Binding determinants of a minibinder against a Shewanella KfrA protein

The target was the KfrA N-terminal DNA-binding domain-containing protein from Shewanella.

Target sequence: MSQIDQVLAAAKALADRGKLPSVALLKSQLSNNIPLPILIKGLQQFKAMPKAEQARLVGQVEVEAEVVIADPSPEQAVARLTQELKQLKAAYQQLDERLTRLESQEKTA

Starting binder sequence: SYYEIDRMRKSYRKKIKNAKTSKDMRKVMRELFKEADKALERIKKNGITDYLIVSLLTPIELLTELKKHIETFLDNN

Folding the sequences together gives this model.
């Protein structure tokens, strides 16, 4: 429910799958709405917990099961972000054309 | 540090919110693509680290937010 609780749950889910939780992995698992300081704070809190306390956390297993995608390696994360950047560049070319058409309408005498 | 990245993120979210003209939106767009390209160059030069992945991820997220902002602007005009 809280943003910190979401970070803790995601870190738990990653750890349960044998992955080392990191800011980049948490960012990829969680929504864009969670601020970076909260990701950092939550990760630090998770790492500071005794393992018994970590085990009591409820992971977001249902969400991860819906994705079915294995956690990305650092190399796969960079490749995905690079592809996203490429797709954004293409999308922005189309938006720029639409902006230009709107500007032309405003200049109609 | 991660806090420097977060300061940049907050600054650009404010710039996106305050971008009212096509000129403003294009300026923010160009700056964010420059930041993303810079992050990729750093990864190529220095290798992959969690900090550098976050430095690339952040401008990409901001570009996604700006895209929605521009689309709303175009829909309203």
């Amino acid at each position: 429910m809280s943003q910190i609780d979401q970070v803790l749950a995601a870190a738990k889910a990653l750890a349960d799958r044998g992955k080392l939780p990191s800011v980049a992995l948490l960012k990829s698992q969680l929504s864009n709405n969670i601020p970076l300081p909260i990701l950092i704070k939550g990760l630090q809190q998770f790492k500071a917990m005794p393992k018994a306390e970590q085990a009591r956390l409820v992971g977001q297993v249902e969400v991860e099961a819906e994705v079915v995608i294995a956690d990305p390696s650092p190399e796969q994360a960079v490749a995905r972000l690079t592809q996203e950047l490429k797709q954004l560049k293409a999308a922005y070319q189309q938006l720029d054309e639409r902006l230009t058409r709107l500007e032309s309408q405003e200049k109609t005498a | 540090s991660y806090y420097e990245i977060d300061r940049m993120r907050k600054s650009y979210r404010k710039k996106i919110k305050n971008a009212k003209t096509s000129k403003d939106m294009r300026k923010v767009m160009r700056e964010l693509f420059k930041e993303a390209d810079k992050a990729l160059e750093r990864i190529k030069k220095n290798g992959i680290t969690d900090y550098l992945i976050v430095s690339l991820l952040t401008p990409i997220e901001l570009l996604t937010e700006l895209k929605k902002h521009i689309e709303t602007f175009l829909d309203n005009n």

All structures and outcomes described here were computed, from predicted complexes evaluated at the interface, and none was measured.

Step 1. The Arg26Val, Asp50Glu and Ile53Met mutations were predicted to hurt, so the starting binder remained the working design. Binder Arg26 had formed salt bridges with target Asp96 and Glu103, which valine could not replace. Binder Asp50 had hydrogen-bonded to the backbone of target Val23 and Ala24, whereas the longer glutamate only grazed Val23. Methionine traded target Ala24 and Val78 for Leu36, and the binder shifted. The lost polar anchors were the likeliest cause.

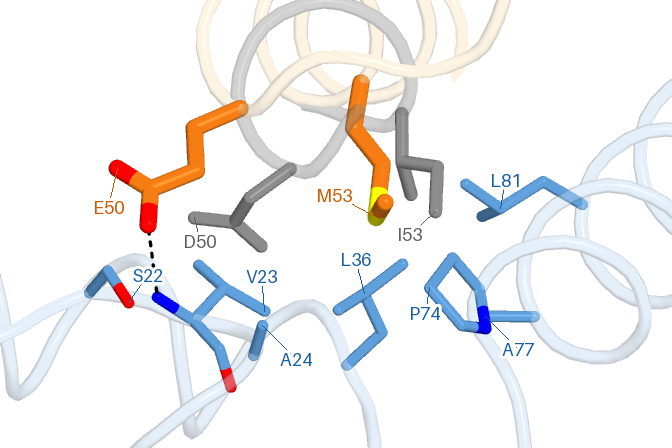
Ile53Met and Asp50Glu near target Val23, Ala24, Leu36 and Pro74, with old side chains gray, new ones orange and target residues blue. Throughout, dashed lines are the polar contacts of just the one model drawn; some don't hold up in repeat predictions, and the text doesn't count them.

Step 2. The Arg9Glu and Leu57Val variant was predicted to bind more strongly, and it became the working design. In the binder's first helix, Arg9 had placed a positive charge beside target Lys27, and glutamate turned that repulsion into a salt bridge. Valine, in the third helix, kept leucine's contacts with target Lys27 and Leu81. The charge reversal was the more plausible source of the gain, although it was not tested alone.

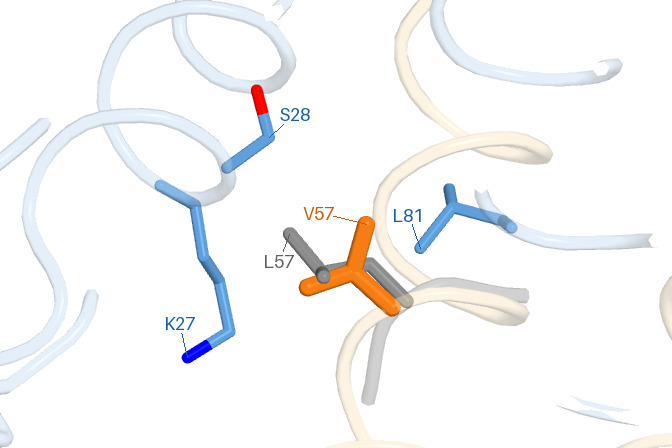
Leu57Val beside target Lys27, Ser28 and Leu81.

Step 3. With Ile60Val, Phe73Val and Asp75Glu introduced, predicted affinity held about steady, and the mutations were not kept. Along the binder's third helix, Val60 retained target Leu81 but exchanged Leu85 for Glu84. Val73 lost target Leu99 and only brushed Leu102, and Glu75 gave up the salt bridge to target Arg98. New hydrogen bonds from binder Ser22 to target Glu106 may have offset these losses.

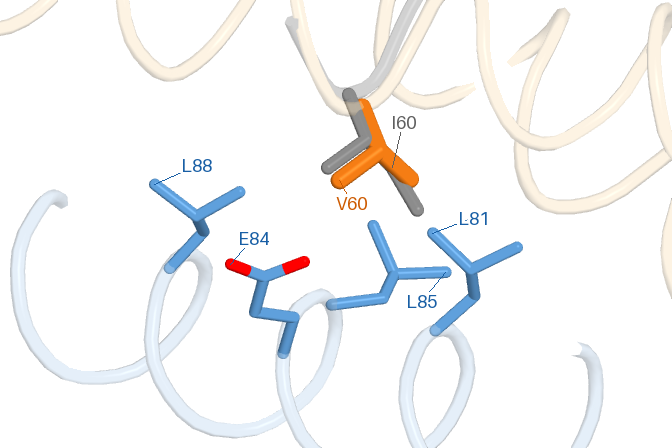
Ile60Val among target Leu81, Glu84, Leu85 and Leu88.

Step 4. Applied to the working design, Asp6Glu and Phe73Trp disfavored predicted binding and were dropped. Binder position 6 still lay against target Leu36 and Pro37, and position 73 against target Leu99 and Leu102. Both side chains grew without finding new partners, and the contacts did not explain the decline.

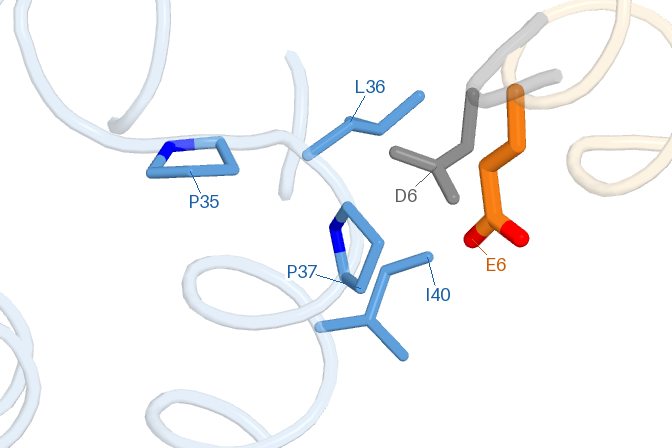
Asp6Glu near target Pro35, Leu36, Pro37 and Ile40.

Step 5. With Arg13Lys, Val54Ile and Ile70Val present, the binder's modelled hold loosened, and the working design stood. Neither residue at binder position 13 engaged the target steadily. Ile54 added target Lys27 to valine's contacts with Val23, Ala24 and Leu36, while the shorter Val70 kept target Leu95 and Leu99 but lost Tyr92. Neither the added bulk nor the lost packing could be singled out as the cause.

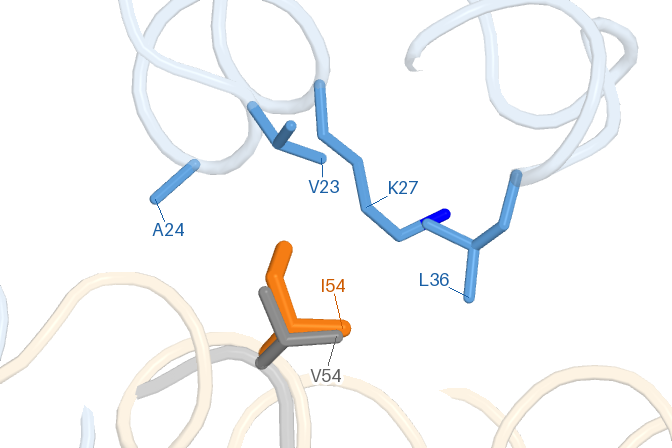
Val54Ile among target Val23, Ala24, Lys27 and Leu36.

Step 6. The Leu40Ile, Leu56Met and Asn77Ile mutations seemed to do little to predicted binding and were set aside. Binder Ile40 withdrew from target Thr82 and kept only a light touch on Leu85, while Met56 reached Thr82 as well as Leu81, perhaps compensating. At the binder's C-terminus, isoleucine rested on target Leu102 just as asparagine had.

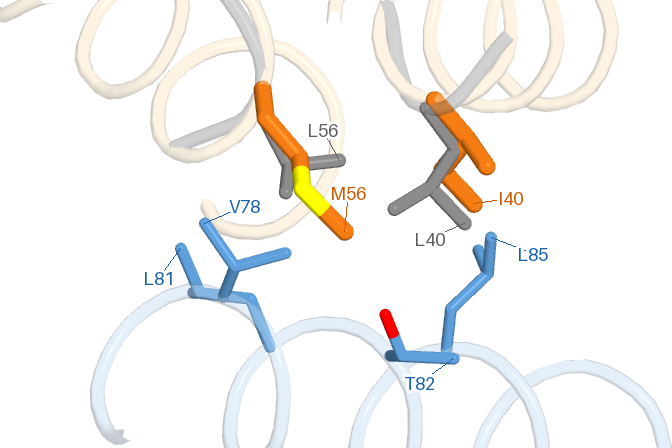
Leu56Met and Leu40Ile beside target Val78, Leu81, Thr82 and Leu85.

Step 7. The Ala36Ile, Glu71Thr and Phe73Leu variant was predicted to bind about as strongly as the working design, which stayed unchanged. Binder Ile36 met target Leu85 as alanine had, Thr71 drew back from target Leu95, and Leu73 kept target Leu102 but lost Leu99. The salt bridge from binder Glu9 to target Lys27 also disappeared. As in step 3, binder Ser22 gained a hydrogen bond to target Glu106, a possible counterweight.

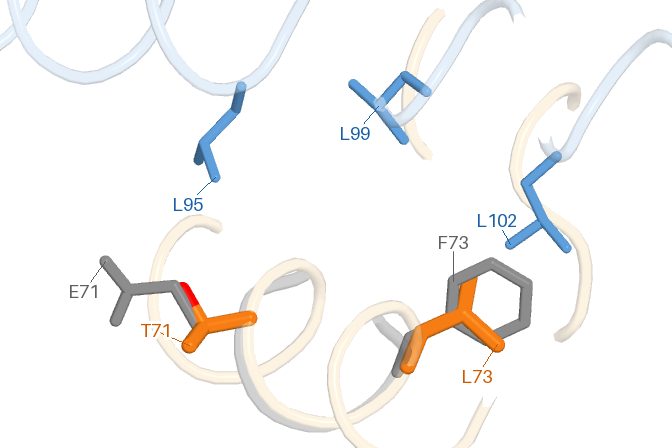
Phe73Leu and Glu71Thr near target Leu95, Leu99 and Leu102.

Step 8. With Asp6Glu, Thr58Gln and Leu63Phe introduced, predicted affinity fell, and the set was rejected. Binder Glu6 left target Leu36 and Pro37, although Gln58 now reached Leu36. Phe63 lay against target Leu88 and Tyr92, but the hydrogen bond from its backbone to Tyr92 was gone, as was binder Glu9's salt bridge. The added packing apparently did not repay these losses.

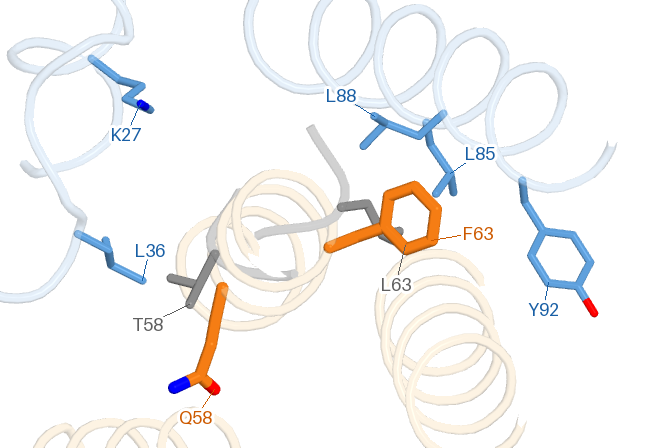
Leu63Phe and Thr58Gln with target Lys27, Leu36, Leu88 and Tyr92.

Step 9. Applied to the working design, Ile48Ala, Val57Asp and Ile70Thr were roughly neutral for predicted binding and were not retained. In a binder loop, Ala48 kept target Pro74 but lost Glu75 and Val78. Binder Asp57 took over Glu9's salt bridge to target Lys27, so one charge pair replaced another. Thr70 lost target Tyr92 as valine had in step 5, suggesting that this loss alone need not be decisive.

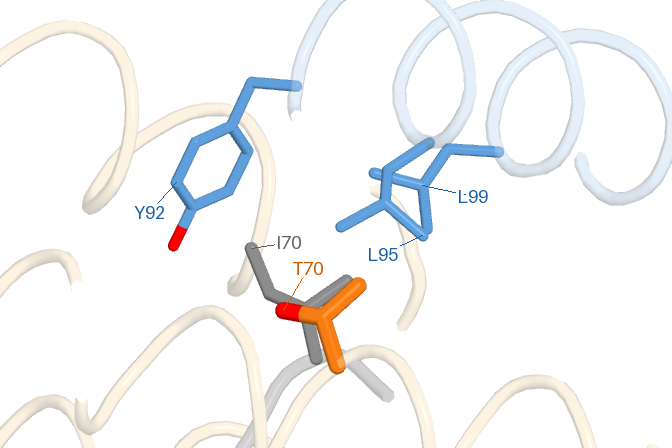
Ile70Thr beside target Tyr92, Leu95 and Leu99.

Step 10. With Arg13Lys, Val54Thr and Glu61Gln present, the binder's predicted hold tightened, and all three entered the working design. Binder Lys13 hydrogen-bonded to the backbone of target Asn32, where arginine had made no lasting contact. Thr54, similar to valine in size but polar, bonded to the backbone of target Ala24. Gln61 replaced a salt bridge to target Lys27 with hydrogen bonds to its side chain and backbone. Satisfying exposed backbone groups probably helped, though Lys13 had found no partner in step 5, so its role seemed to depend on context.

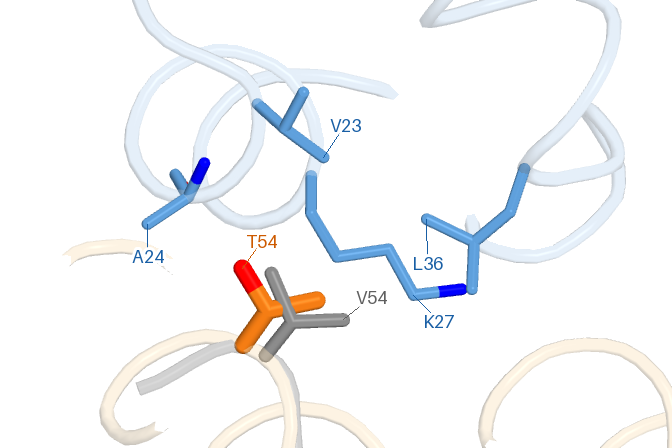
Val54Thr among target Val23, Ala24, Lys27 and Leu36.

Step 11. The Asp6Leu, Lys13Gln and Leu63Ser mutations were predicted to hurt badly and were discarded. Binder Leu6 preserved the contacts with target Leu36 and Pro37, but Gln13 lost the hydrogen bond to target Asn32. The small, polar Ser63 touched target Leu88 but neither contacted nor bonded to Tyr92, and binder Leu66 lost that ring too. Uncovering the tyrosine may have accounted for much of the damage.

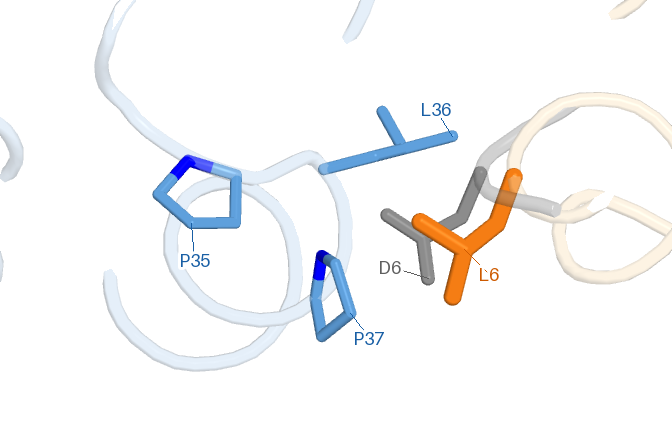
Asp6Leu beside target Pro35, Leu36 and Pro37.

Step 12. The Tyr2Thr, Leu56Gly and Phe73Trp variant was predicted to bind far less strongly and was not adopted. It could not be placed reliably on the target, so its contacts were unknown. Previously, binder Tyr2 had covered target Val23 and Ile40, Leu56 had met target Leu81, and Phe73 had met target Leu99 and Leu102. Threonine and glycine offered less nonpolar surface, and glycine might also have destabilized the third helix.

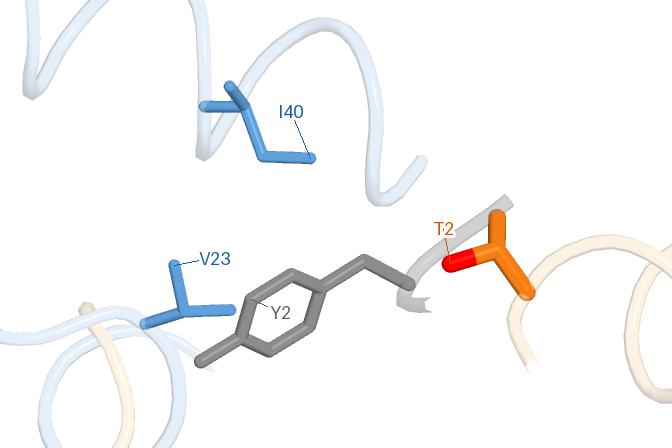
Tyr2Thr near target Val23 and Ile40, with the variant laid onto the earlier design's pose.

Step 13. With Lys34Asn, Val57Leu and Thr64Arg introduced, predicted affinity rose, and this became the working design. Binder Thr64 had only skimmed target Glu84 and Leu88, whereas the long, positive arginine formed a salt bridge with Glu84. Restored Leu57 reached target Lys27 and Ser28 as well as Leu81, by then valine's only partner. Binder position 34 had no stable contact either way. The charge pair and fuller packing plausibly outweighed the loss of binder Thr54's bond to target Ala24.

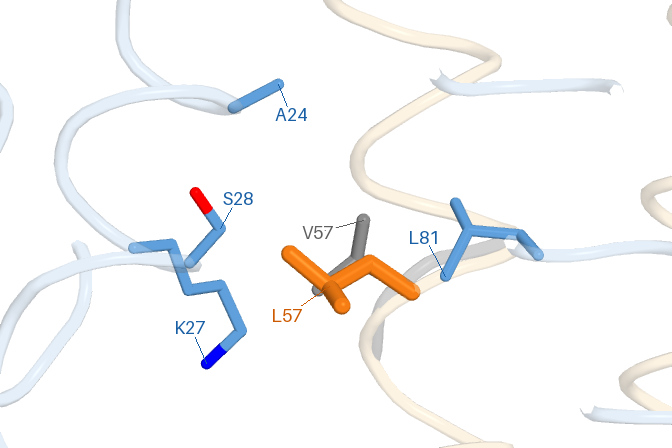
Val57Leu among target Ala24, Lys27, Ser28 and Leu81.

Step 14. Applied to the working design, Ile5Tyr, Leu66Val and Phe73Trp disfavored predicted binding and were left out. Binder Ile5 had sat against target Leu36, which tyrosine hardly reached and binder Thr54 also lost. Val66 kept target Tyr92, and Trp73 kept target Leu99 and Leu102. Poorer coverage of Leu36 was one possible cause, although Trp73 had also accompanied the declines in steps 4 and 12.

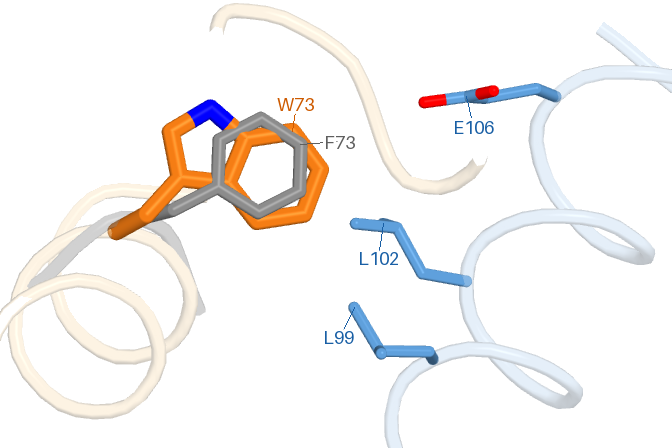
Phe73Trp beside target Leu99, Leu102 and Glu106.

Step 15. With Ala36Leu, Asp50Ser and Leu74Ala present, the binder's modelled hold loosened sharply, and the working design stood. Binder Asp50 had hydrogen-bonded to target Ser22 and to the backbone of Val23 and Ala24, at the start of a helix where free amide groups suit a carboxylate. The shorter, neutral serine made none of these bonds, probably a major loss. Ala74 also surrendered most of leucine's contact with target Arg98 and Leu99, while Leu36 of the binder stayed on target Leu85.

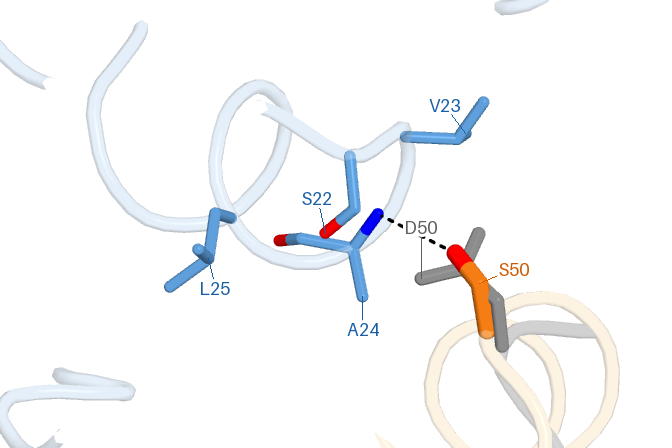
Asp50Ser near target Ser22, Val23, Ala24 and Leu25.

Step 16. The Asp50Glu and Leu57Phe mutations were predicted to hurt greatly and were rejected. Binder Glu50 kept the charge and a bond to the backbone of target Val23, but lost Ser22 and Ala24, suggesting that length mattered here too. Phe57 had the same partners as leucine, yet binder Lys13 and Gln61 lost their bonds to the target backbone, perhaps displaced by the larger ring.

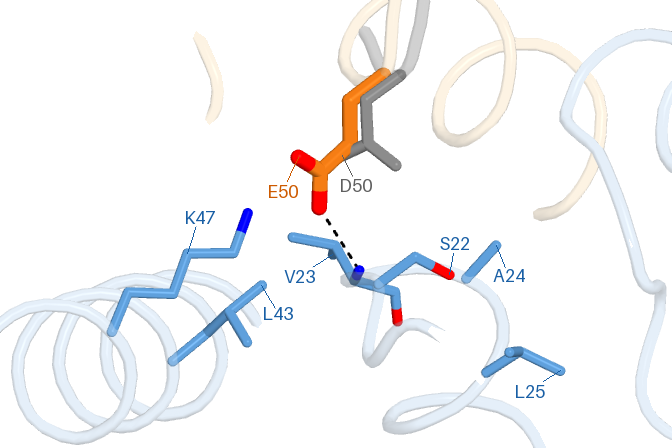
Asp50Glu near target Ser22, Val23 and Ala24.

Step 17. The Tyr2Glu, Glu9Ser and Phe33Gln variant was predicted to bind much more weakly and was dropped. In the binder's second helix, Phe33 had nestled among target Leu85, Leu88, Lys89 and Tyr92, a largely nonpolar patch that glutamine scarcely touched. Binder Glu2 lost target Val23, and Ser9 lost the salt bridge to target Lys27. Each mutation removed an interaction, so the cost could not be apportioned.

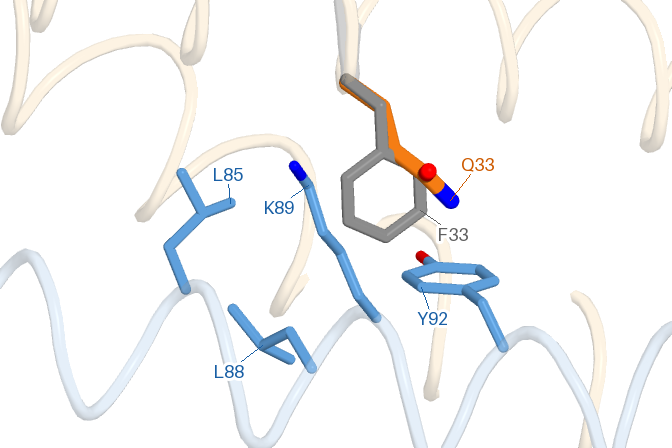
Phe33Gln among target Leu85, Leu88, Lys89 and Tyr92.

Step 18. With Asp50Lys and Leu63Val introduced, predicted affinity fell steeply, and neither was kept. Binder Lys50, poorly suited to the positive end of a helix, abandoned target Ser22, Val23 and Ala24 and merely grazed Glu64. Val63 kept target Leu88 but lost Tyr92. The binder shifted, and its Tyr2 and Ile5 came away from their partners, consistent with the loss of its anchors.

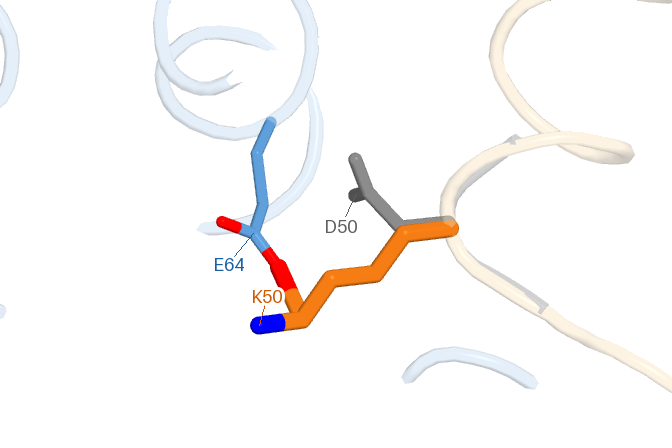
Asp50Lys near target Glu64, with the old binder laid onto the new pose.

Step 19. Applied to the working design, Leu57Phe, Gln61Glu and Arg64Asn strongly disfavored predicted binding and were discarded. Binder Phe57 exchanged target Lys27 and Ser28 for Pro37, Ile40 and Lys41, and Glu61 left Lys27 to pair with Lys41. Asn64 reduced the salt bridge with target Glu84 to a hydrogen bond. The new contacts apparently could not replace the network around target Lys27.

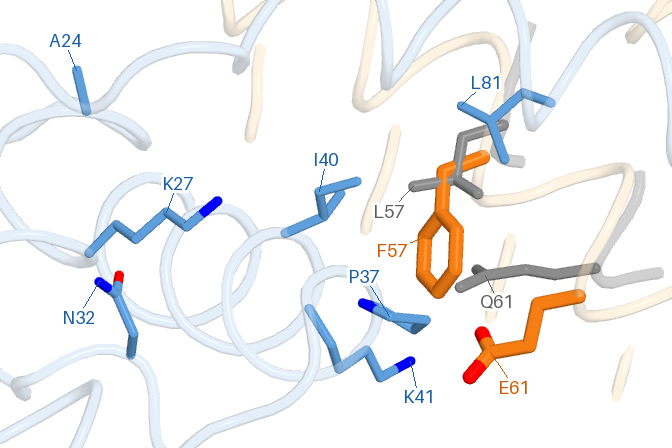
Leu57Phe and Gln61Glu with target Lys27, Pro37, Ile40, Lys41 and Leu81.

The best design was that of step 13, predicted to bind far better than the start and with a confidently modelled interface. It carried Arg9Glu, Arg13Lys, Lys34Asn, Val54Thr, Glu61Gln and Thr64Arg, with position 57 back at leucine.

Final binder sequence: SYYEIDRMEKSYKKKIKNAKTSKDMRKVMRELFNEADKALERIKKNGITDYLITSLLTPIQLLRELKKHIETFLDNN

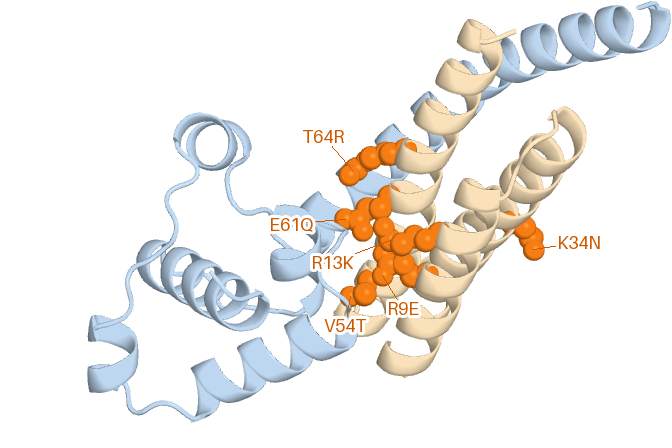
The whole final complex, with the target pale blue, the binder pale orange and side chains that differ from the start as orange spheres.

The predictions favored a nonpolar face against the target's long helix. Binder Phe33, Leu56, Leu57 and Ile60 covered the stretch around target Leu81 and Leu85, while binder Met29, Phe33, Leu63 and Leu66 surrounded target Tyr92. Every replacement of Leu63 lost its backbone bond to that tyrosine and came in a poorer variant. On the binder's first helix, Tyr2 and Ile5 supplied further packing against target Val23, Ile40 and Leu36.

Around this packing, the predictions favored closely matched polar groups. The clearest was aspartate at binder position 50, capping the target helix at Val23, where variants with glutamate, serine or lysine all fared worse. The favored designs also offered Glu9 and Gln61 to target Lys27, Lys13 to target Asn32, Arg64 to target Glu84, and Arg26 to target Asp96 and Glu103.

The predictions went against sets that replaced binder Asp6 or introduced glycine at 56, phenylalanine at 57 or tryptophan at 73, while sets with smaller residues at 48 and 73 were tolerated. Because mutations always came in groups, each of these preferences remained an inference.